# Side-chain substitutions in a minibinder against a Clostridium DUF2383 protein

The target was a DUF2383 domain-containing protein from Clostridium, possibly just one domain of it. The site was a mostly helical surface with a short loop, mixing hydrophobic and charged side chains.

Target sequence: MDKKYIVNSLNELLQGIYIDINIFEDYIKHSKNEDVISQISKVRNDYQKHAYRICNIITDLGGNPIEIDNCVDINSYINIDATVIEKELLKKTCEAANNVLNLGCKLISDPNFINRESYTTINLMNKDYQKHINHIERYELYSSSFK

Starting binder, 94 residues: DDDDDRRRYFRRRRRRRRRFLRRSRRKFAFNILKLALREFKEDGGDLDYEEFKEAFVERLSDFRDFFDDEDEYEEVLEEALEKLEEEYEEIQEE

The predicted pose of the binder on its target:
């Protein structure tokens, strides 16, 4: 088992999770849809729990978990039109969740990434991201009547 | 028509993602088998076939909740057990 490879892979996943948390916080801060805000907040809280567990695994392996401040992309929210901004934020959160879901699936499928504790955390995370994506896709279906 | 096109698009996207996730979970189960076989070899191969099989089934069952449904879990388990039998016989021939 290559601890350095496992730590590097987990930090890559952690980077994706931190980027997602920032995107979800942007949505929560700027959205006017209380039902979607509630759902995104729940998902953001779950992602924070997953990040914490991954940090603990990295530390137990002797690695150094990356910090959230190093993962912030340009998160500017341009308040041009509330309807357009809401739809764009929803799309951004769905894309963000899908990206990390793909990373998680890549890791559990990687024959060189064999780490029992990571499998439990990544499988729980993948379930949460799948639920978020499914929820957002359903909401996009109804958003044609969304003002 | 536009609503039907959007519904069809989202159904295709969800179906594609579901297939990708199922493939990933299948590969995960085989990685768990690979880990179990490695540990068996490192411990000197002391378990008989039924004991090893039962230990593997218990280990995979810890992840039962992560499969879509019982049918997926049972299908993956059956495939993994076929591989397990093959690998166990190869170890005994060494």
């Amino acid at each position: 088992m290559d601890k350095k490879y496992i730590v590097n892979s987990l930090n890559e996943l952690l980077q994706g999770i931190y980027i997602d948390i920032n995107i979800f916080e942007d949505y929560i801060k700027h959205s006017k849809n209380e039902d979607v805000i509630s759902q995104i907040s729940k998902v953001r809280n779950d992602y924070q729990k997953h990040a914490y567990r991954i940090c603990n695994i990295i530390t137990d392996l002797g690695g150094n978990p990356i910090e959230i401040d190093n993962c912030v992309d340009i998160n500017s929210y341009i308040n041009i039109d509330a309807t357009v901004i809401e739809k764009e934020l929803l799309k951004k959160t769905c894309e963000a969740a899908n990206n990390v879901l793909n990373l998680g699936c890549k890791l559990i499928s990687d024959p060189n990434f064999i780490n029992r504790e990571s499998y439990t955390t990544i499988n729980l995370m993948n379930k949460d991201y799948q639920k978020h994506i499914n929820h957002i896709e359903r909401y996009e279906l109804y958003s044609s009547s969304f003002k | 028509d536009d609503d039907d096109d959007r519904r069809r698009y989202f159904r295709r996207r969800r179906r594609r993602r579901r297939r990708f996730l199922r493939r990933s979970r299948r590969k995960f189960a085989f990685n768990i088998l690979k880990l179990a076989l490695r540990e068996f070899k490192e411990d000197g191969g002391d378990l008989d076939y039924e004991e090893f099989k039962e230990a593997f089934v218990e280990r995979l069952s810890d992840f039962r909740d992560f499969f879509d449904d019982e049918d997926e879990y049972e299908e993956v388990l059956e495939e993994a057990l076929e591989k397990l039998e093959e690998e166990y016989e190869e170890i005994q021939e060494e």

Binder helix 1 ran along the site, while helix 2 met the region around target R116 to K127. Below, residues numbered under 70 are the binder's and those over 90 are the target's. All structures and outcomes were computed from predicted interfaces, and nothing was measured. Each mutant was built on, and compared with, the best sequence up to that point, called the working design.

## Helix 1 and the R116 region

The first mutant was R14→I/F20→M. In helix 1, R14 had formed a salt bridge with target E137, and F20 had rested against N102 and C105. The pair scored level with the start and was not kept. I14 traded the salt bridge for packing against N134, and M20 lay on L101 and C105. Several other contacts shifted, so gains and losses may have cancelled.

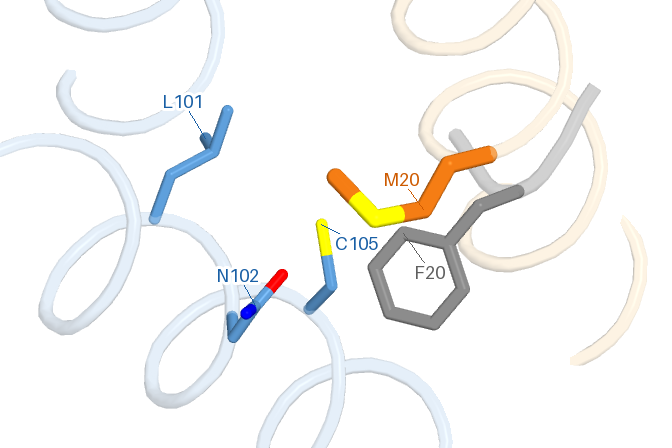
F20→M beside target L101, N102 and C105, with the old side chain gray, the new one orange and target residues blue. In every panel, a dashed line is a polar contact in that particular model; a bond that most other predictions lack is treated as absent in the text.

L35→I altered a helix 1 leucine that leaned on I114 in the target's loop. It scored below the working design, and the prediction found no convincing placement for the binder. Isoleucine is equally hydrophobic but branches nearer the backbone, which may have spoiled the fit.

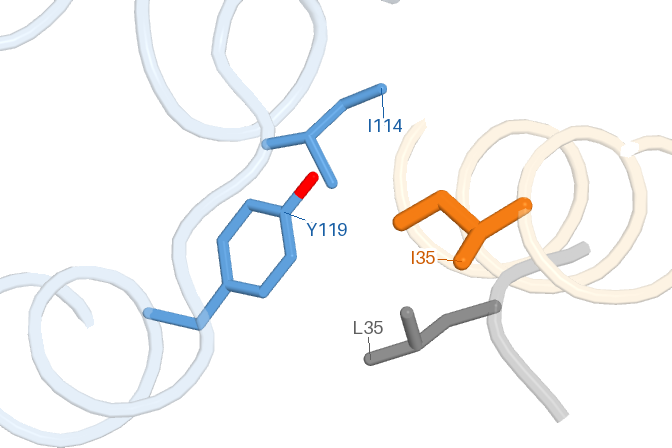
L35→I with target I114 and Y119.

D62→E lengthened a helix 2 side chain that was salt-bridged to target R116. This mutant scored far above the start and became the working design. The salt bridge remained, and new packing appeared between F28 and N123, N31 and I114, and L35 and R116. The extra methylene plausibly let the charges pair while helix 1 settled closer to the target.

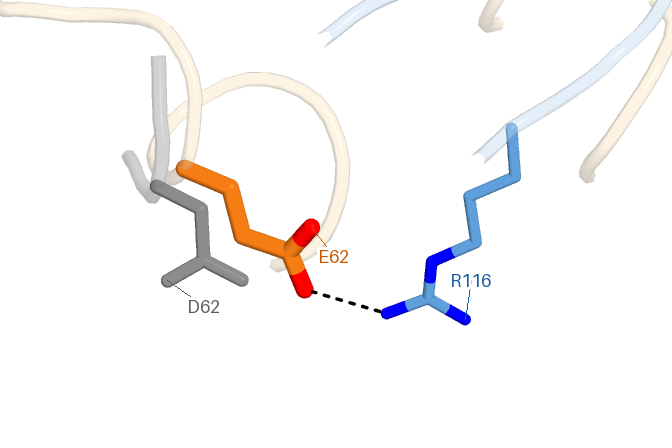
D62→E with target R116.

## The middle of helix 1 and its neighbours

R14→F/N31→F put aromatic rings at two polar positions. R14 had paired with target E137, while N31 had hydrogen-bonded to the backbone of I108 and D110 and touched I114. The result scored far below the working design, with no reliable docking. Phenylalanine can make neither the salt bridge nor those hydrogen bonds, though either substitution could have been responsible.

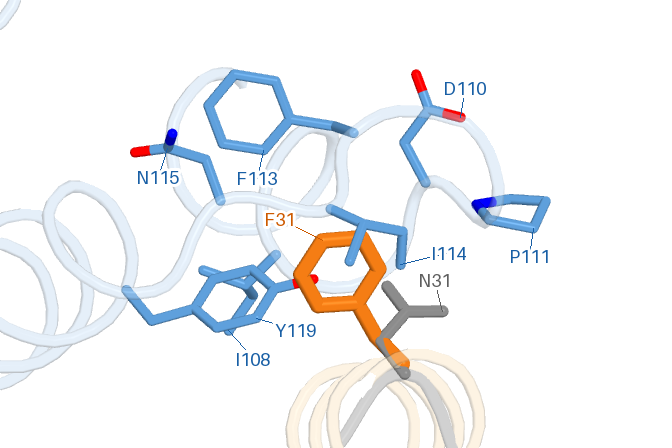
N31→F, overlaid on the earlier design's pose, near target I108, D110, I114 and Y119.

F20→M then came alone, again replacing the ring on target N102 and C105. It scored well below the working design, by a large margin. M20 kept both contacts and added L101, but F28 lost N123 and N31 lost I114, contacts that had arrived with E62. Methionine may have disturbed that particular arrangement, which would fit its neutral showing earlier, although R14→I had also been present then.

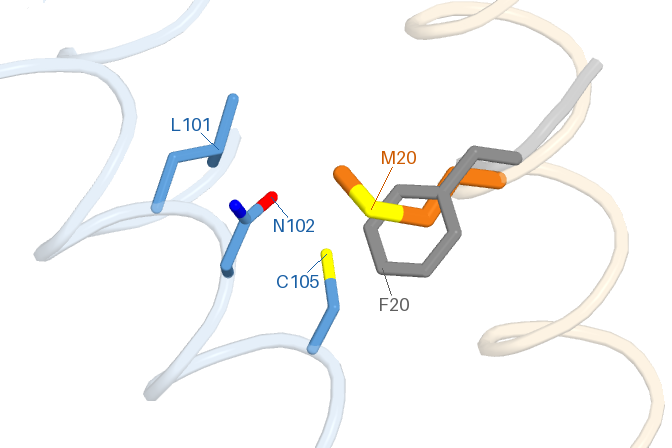
F20→M with target L101, N102 and C105.

F30→I changed a helix 1 residue that had no consistent contact with the target. The mutant scored far lower and had no dependable binding pose. Interface contacts did not explain this; the ring may have supported the binder's own fold.

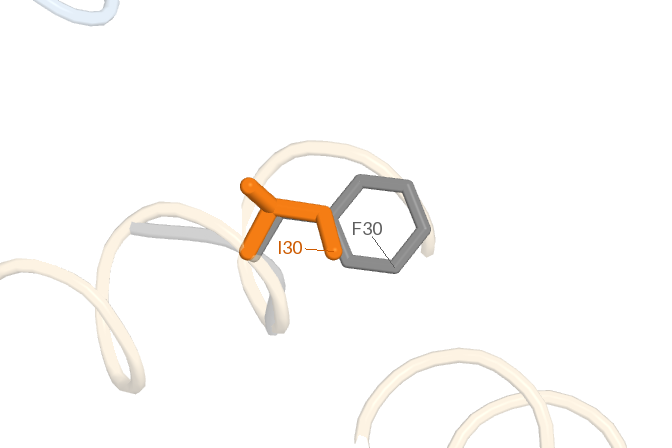
F30→I, with no target residue close enough to be drawn.

F20→I placed a β-branched side chain where the ring had met target N102 and C105. Against the working design it scored far below, and the complex could not be modelled with confidence. Isoleucine probably lacked the reach and flat face to cover that patch.

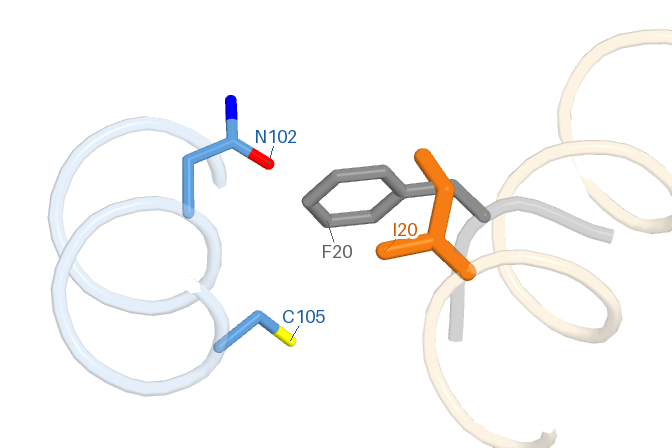
F20→I with target N102 and C105.

## The surface around Y119

In F28→W/N31→M, the old phenylalanine had packed against target I108, Y119 and N123, and the asparagine had held the backbone of I108 and D110 beside I114. Together they scored far below the working design, leaving the binder's position uncertain. Tryptophan may have been too bulky, or methionine may have cost essential hydrogen bonds; the pair could not distinguish these.

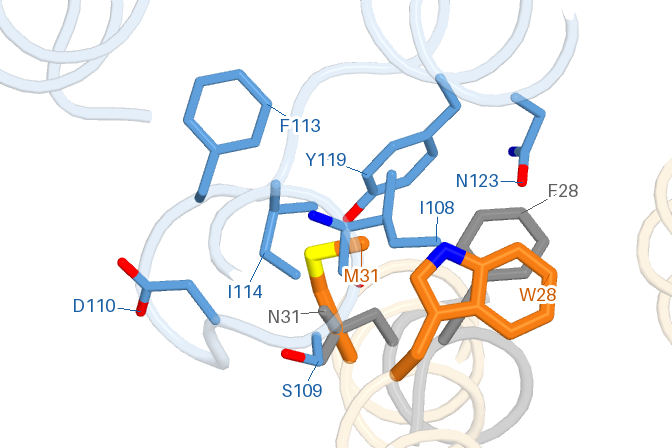
F28→W/N31→M, overlaid on the earlier design's pose, near target I108, D110, I114, Y119 and N123.

I32→Y/F63→S changed two residues that met target Y119, one from each helix, with F63 also touching T120. This combination scored far beneath the working design and yielded no trustworthy complex. Enlarging one side chain while making the other small and polar probably broke up the hydrophobic cover over Y119.

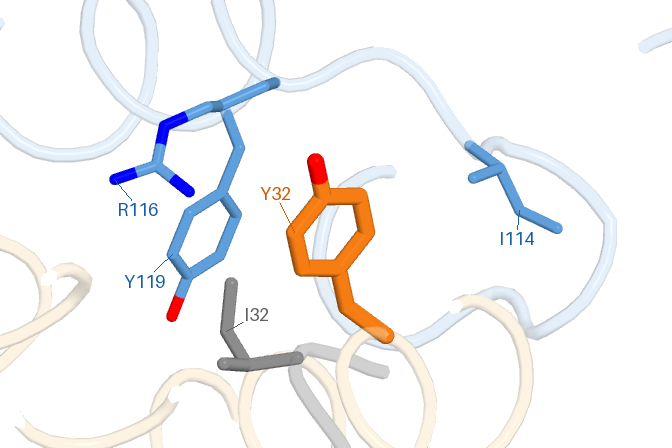
I32→Y with target I114, R116 and Y119.

## The E137 end and the interface edges

R17→F/E39→D paired a central position with a peripheral one. R17 had lain along target L101 and I133, hydrogen-bonded to N134 and salt-bridged E137, whereas E39 only grazed R116. The mutant scored far below, without a credible pose. Loss of the arginine seemed the likelier cause, since a ring cannot supply its polar interactions, but it was not tested alone.

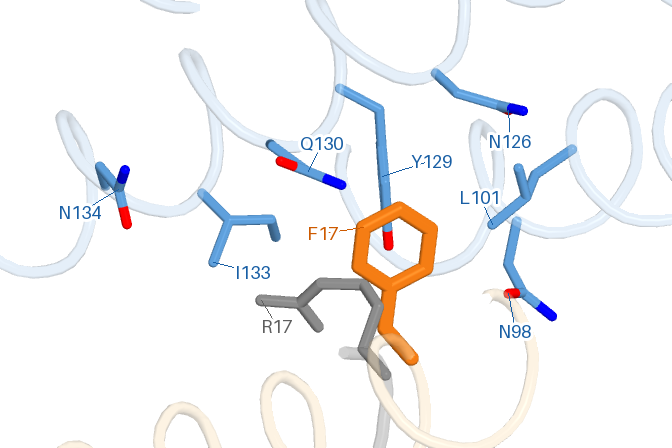
R17→F among target N98, L101, Q130, I133 and N134.

F10→K/F67→E swapped two rings for charges. F10 had packed on target E137, E140 and L141, and F67, in a binder loop, had made a backbone hydrogen bond to K127. They scored far below the working design, and no clear binding mode emerged. Although both new charges complemented nearby target residues, lost hydrophobic packing, at the interface or within the binder, may have mattered more.

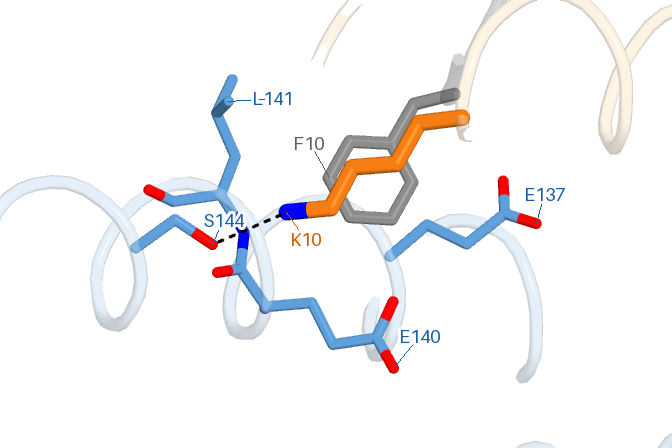
F10→K with target E137, E140, L141 and S144.

R6→K/R25→Q replaced two helix 1 arginines with only glancing contacts, R6 to target L141 and S144 and R25 to Q130. This mutant scored far lower, and its docking was unreliable. Such light contacts offered little explanation for so large a drop.

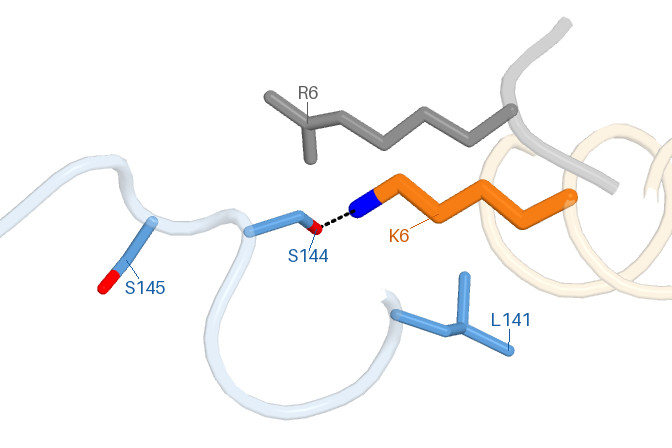
R6→K with target L141, S144 and S145.

## The C105 and I108 patch

F20→W enlarged the ring that sat on target N102 and C105. It scored far below the working design, with no well-defined pose. Taken with methionine and isoleucine, this suggested that the spot favored phenylalanine's particular size and shape over hydrophobicity in general.

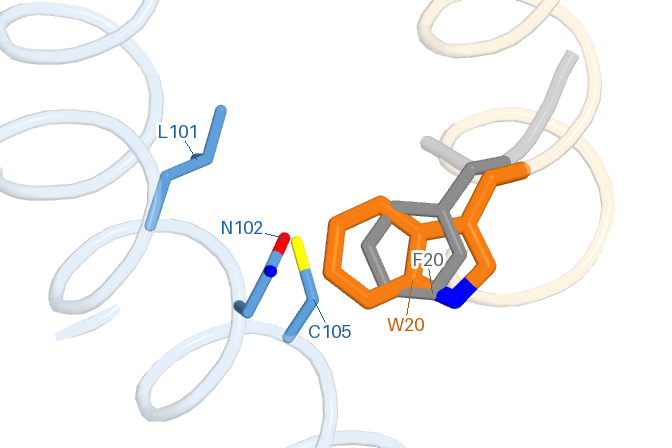
F20→W with target L101, N102 and C105.

F28→M put a flexible chain in place of the ring against target I108, Y119 and N123. It scored above the working design and was carried forward alongside E62. M28 kept I108 and Y119 but let go of N123, while L21 gained N126 and S24 gained I108. A slimmer side chain may have let the middle of helix 1 sit closer.

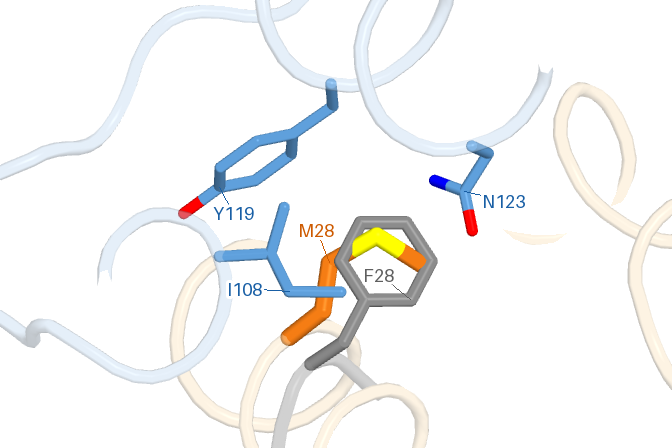
F28→M with target I108, Y119 and N123.

## The flanking rings and the target loop

F10→L/F66→Y changed the ring on target E137, E140 and L141 and the helix 2 ring on N123 and L124. The mutant scored about even with the working design, which stayed as it was. L10 packed against E137, R138 and L141, Y66 kept the same partners, and R6, Y9 and R13 picked up packing nearby. Both substitutions preserved a hydrophobic surface, which probably explained the tolerance.

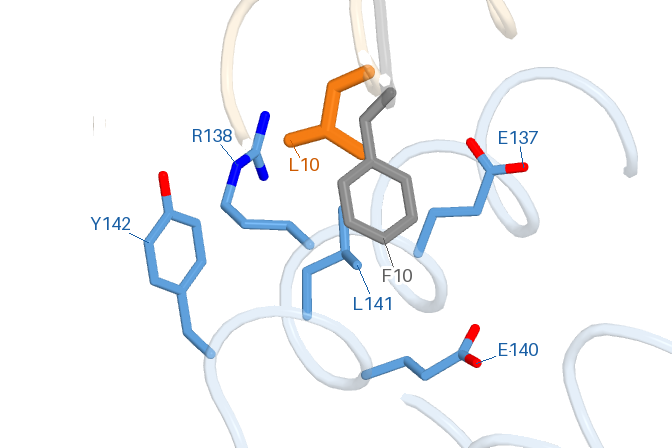
F10→L with target E137, R138, E140, L141 and Y142.

N31→D turned an amide into a carboxylate. N31 had been hydrogen-bonding to the backbone of target I108 and D110 and now also to Y119, while touching I114. The substitution scored far below the working design, and the binder had no convincing placement. Aspartate has nearly the same shape but cannot donate hydrogen bonds to backbone carbonyls, and it brings negative charge near D110. A need for that donor would also fit the mutants carrying F31 and M31.

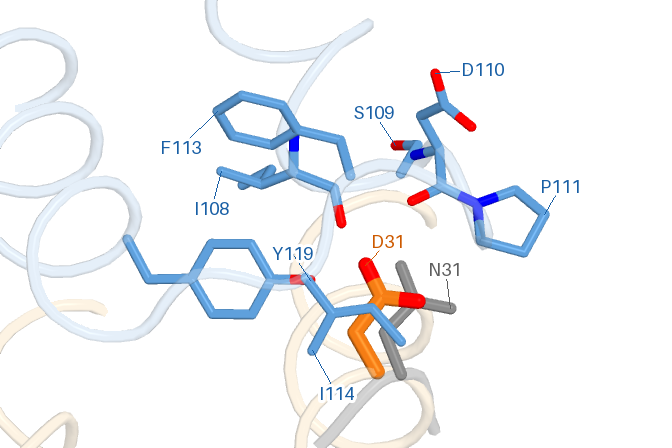
N31→D, overlaid on the earlier design's pose, near target I108, D110, I114 and Y119.

## The N123 to Q130 stretch

R25→S shortened a helix 1 arginine that by now just brushed target I108 and N123. It scored far beneath the working design. S25 made no lasting target contact, and F66 lost L124. Those changes seemed small for the drop, but arginine may have helped position the binder's helices, consistent with the earlier mutant containing Q25.

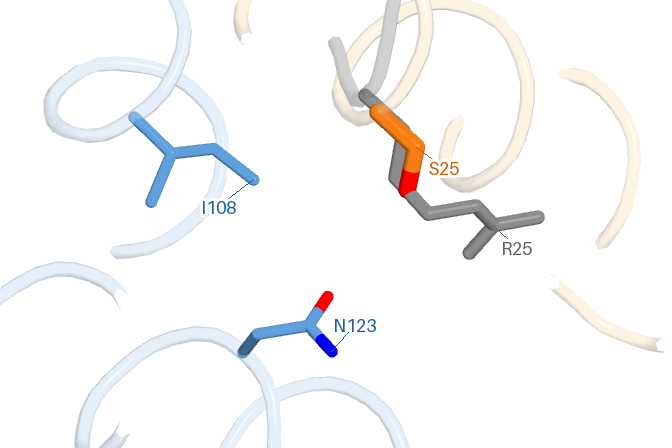
R25→S with target I108 and N123.

D1→N/L21→M combined a change at the binder's N-terminus, away from any steady target contact, with one at the leucine lying on target L101, C105, N126 and Q130. The pair scored above the working design and was kept. N1 still had no steady contact, and M21 touched the same residues as leucine had. Methionine may have fitted them more closely, but the contacts did not show why, and neither substitution was isolated.

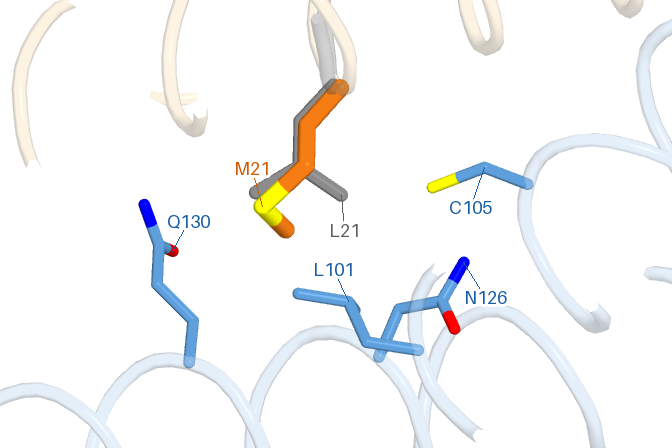
L21→M with target L101, C105, N126 and Q130.

## The whole interface

The best design carried D1→N/L21→M/F28→M/D62→E. It scored far above the start, and its interface was predicted with confidence.

Final binder: NDDDDRRRYFRRRRRRRRRFMRRSRRKMAFNILKLALREFKEDGGDLDYEEFKEAFVERLSEFRDFFDDEDEYEEVLEEALEKLEEEYEEIQEE

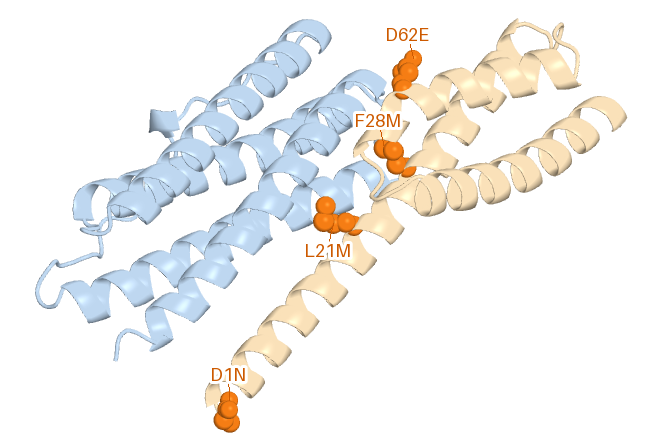
The final complex, with the target pale blue, the binder pale orange and side chains that differ from the start as orange spheres.

For this target, the predictions favored a hydrophobic stripe along binder helix 1: F20 on target N102 and C105, M21 (or leucine) on L101 and Q130, M28 on I108 and Y119, and L35 on I114. I32 and F63 completed the cover over Y119. At the flanks, F10 and F66 gave way to leucine and tyrosine together with little change.

The favored polar anchors were N31 as a hydrogen-bond donor to the target loop, glutamate over aspartate at 62 for R116, and probably R17 for N134 and E137.

The predictions argued against resizing F20, β-branching at 35, and losing the amide at 31. Paired substitutions also cast doubt on charges at 10 or 67 and tryptophan at 28. Finally, they favored keeping R25 and F30, which mattered despite having little or no contact with the target.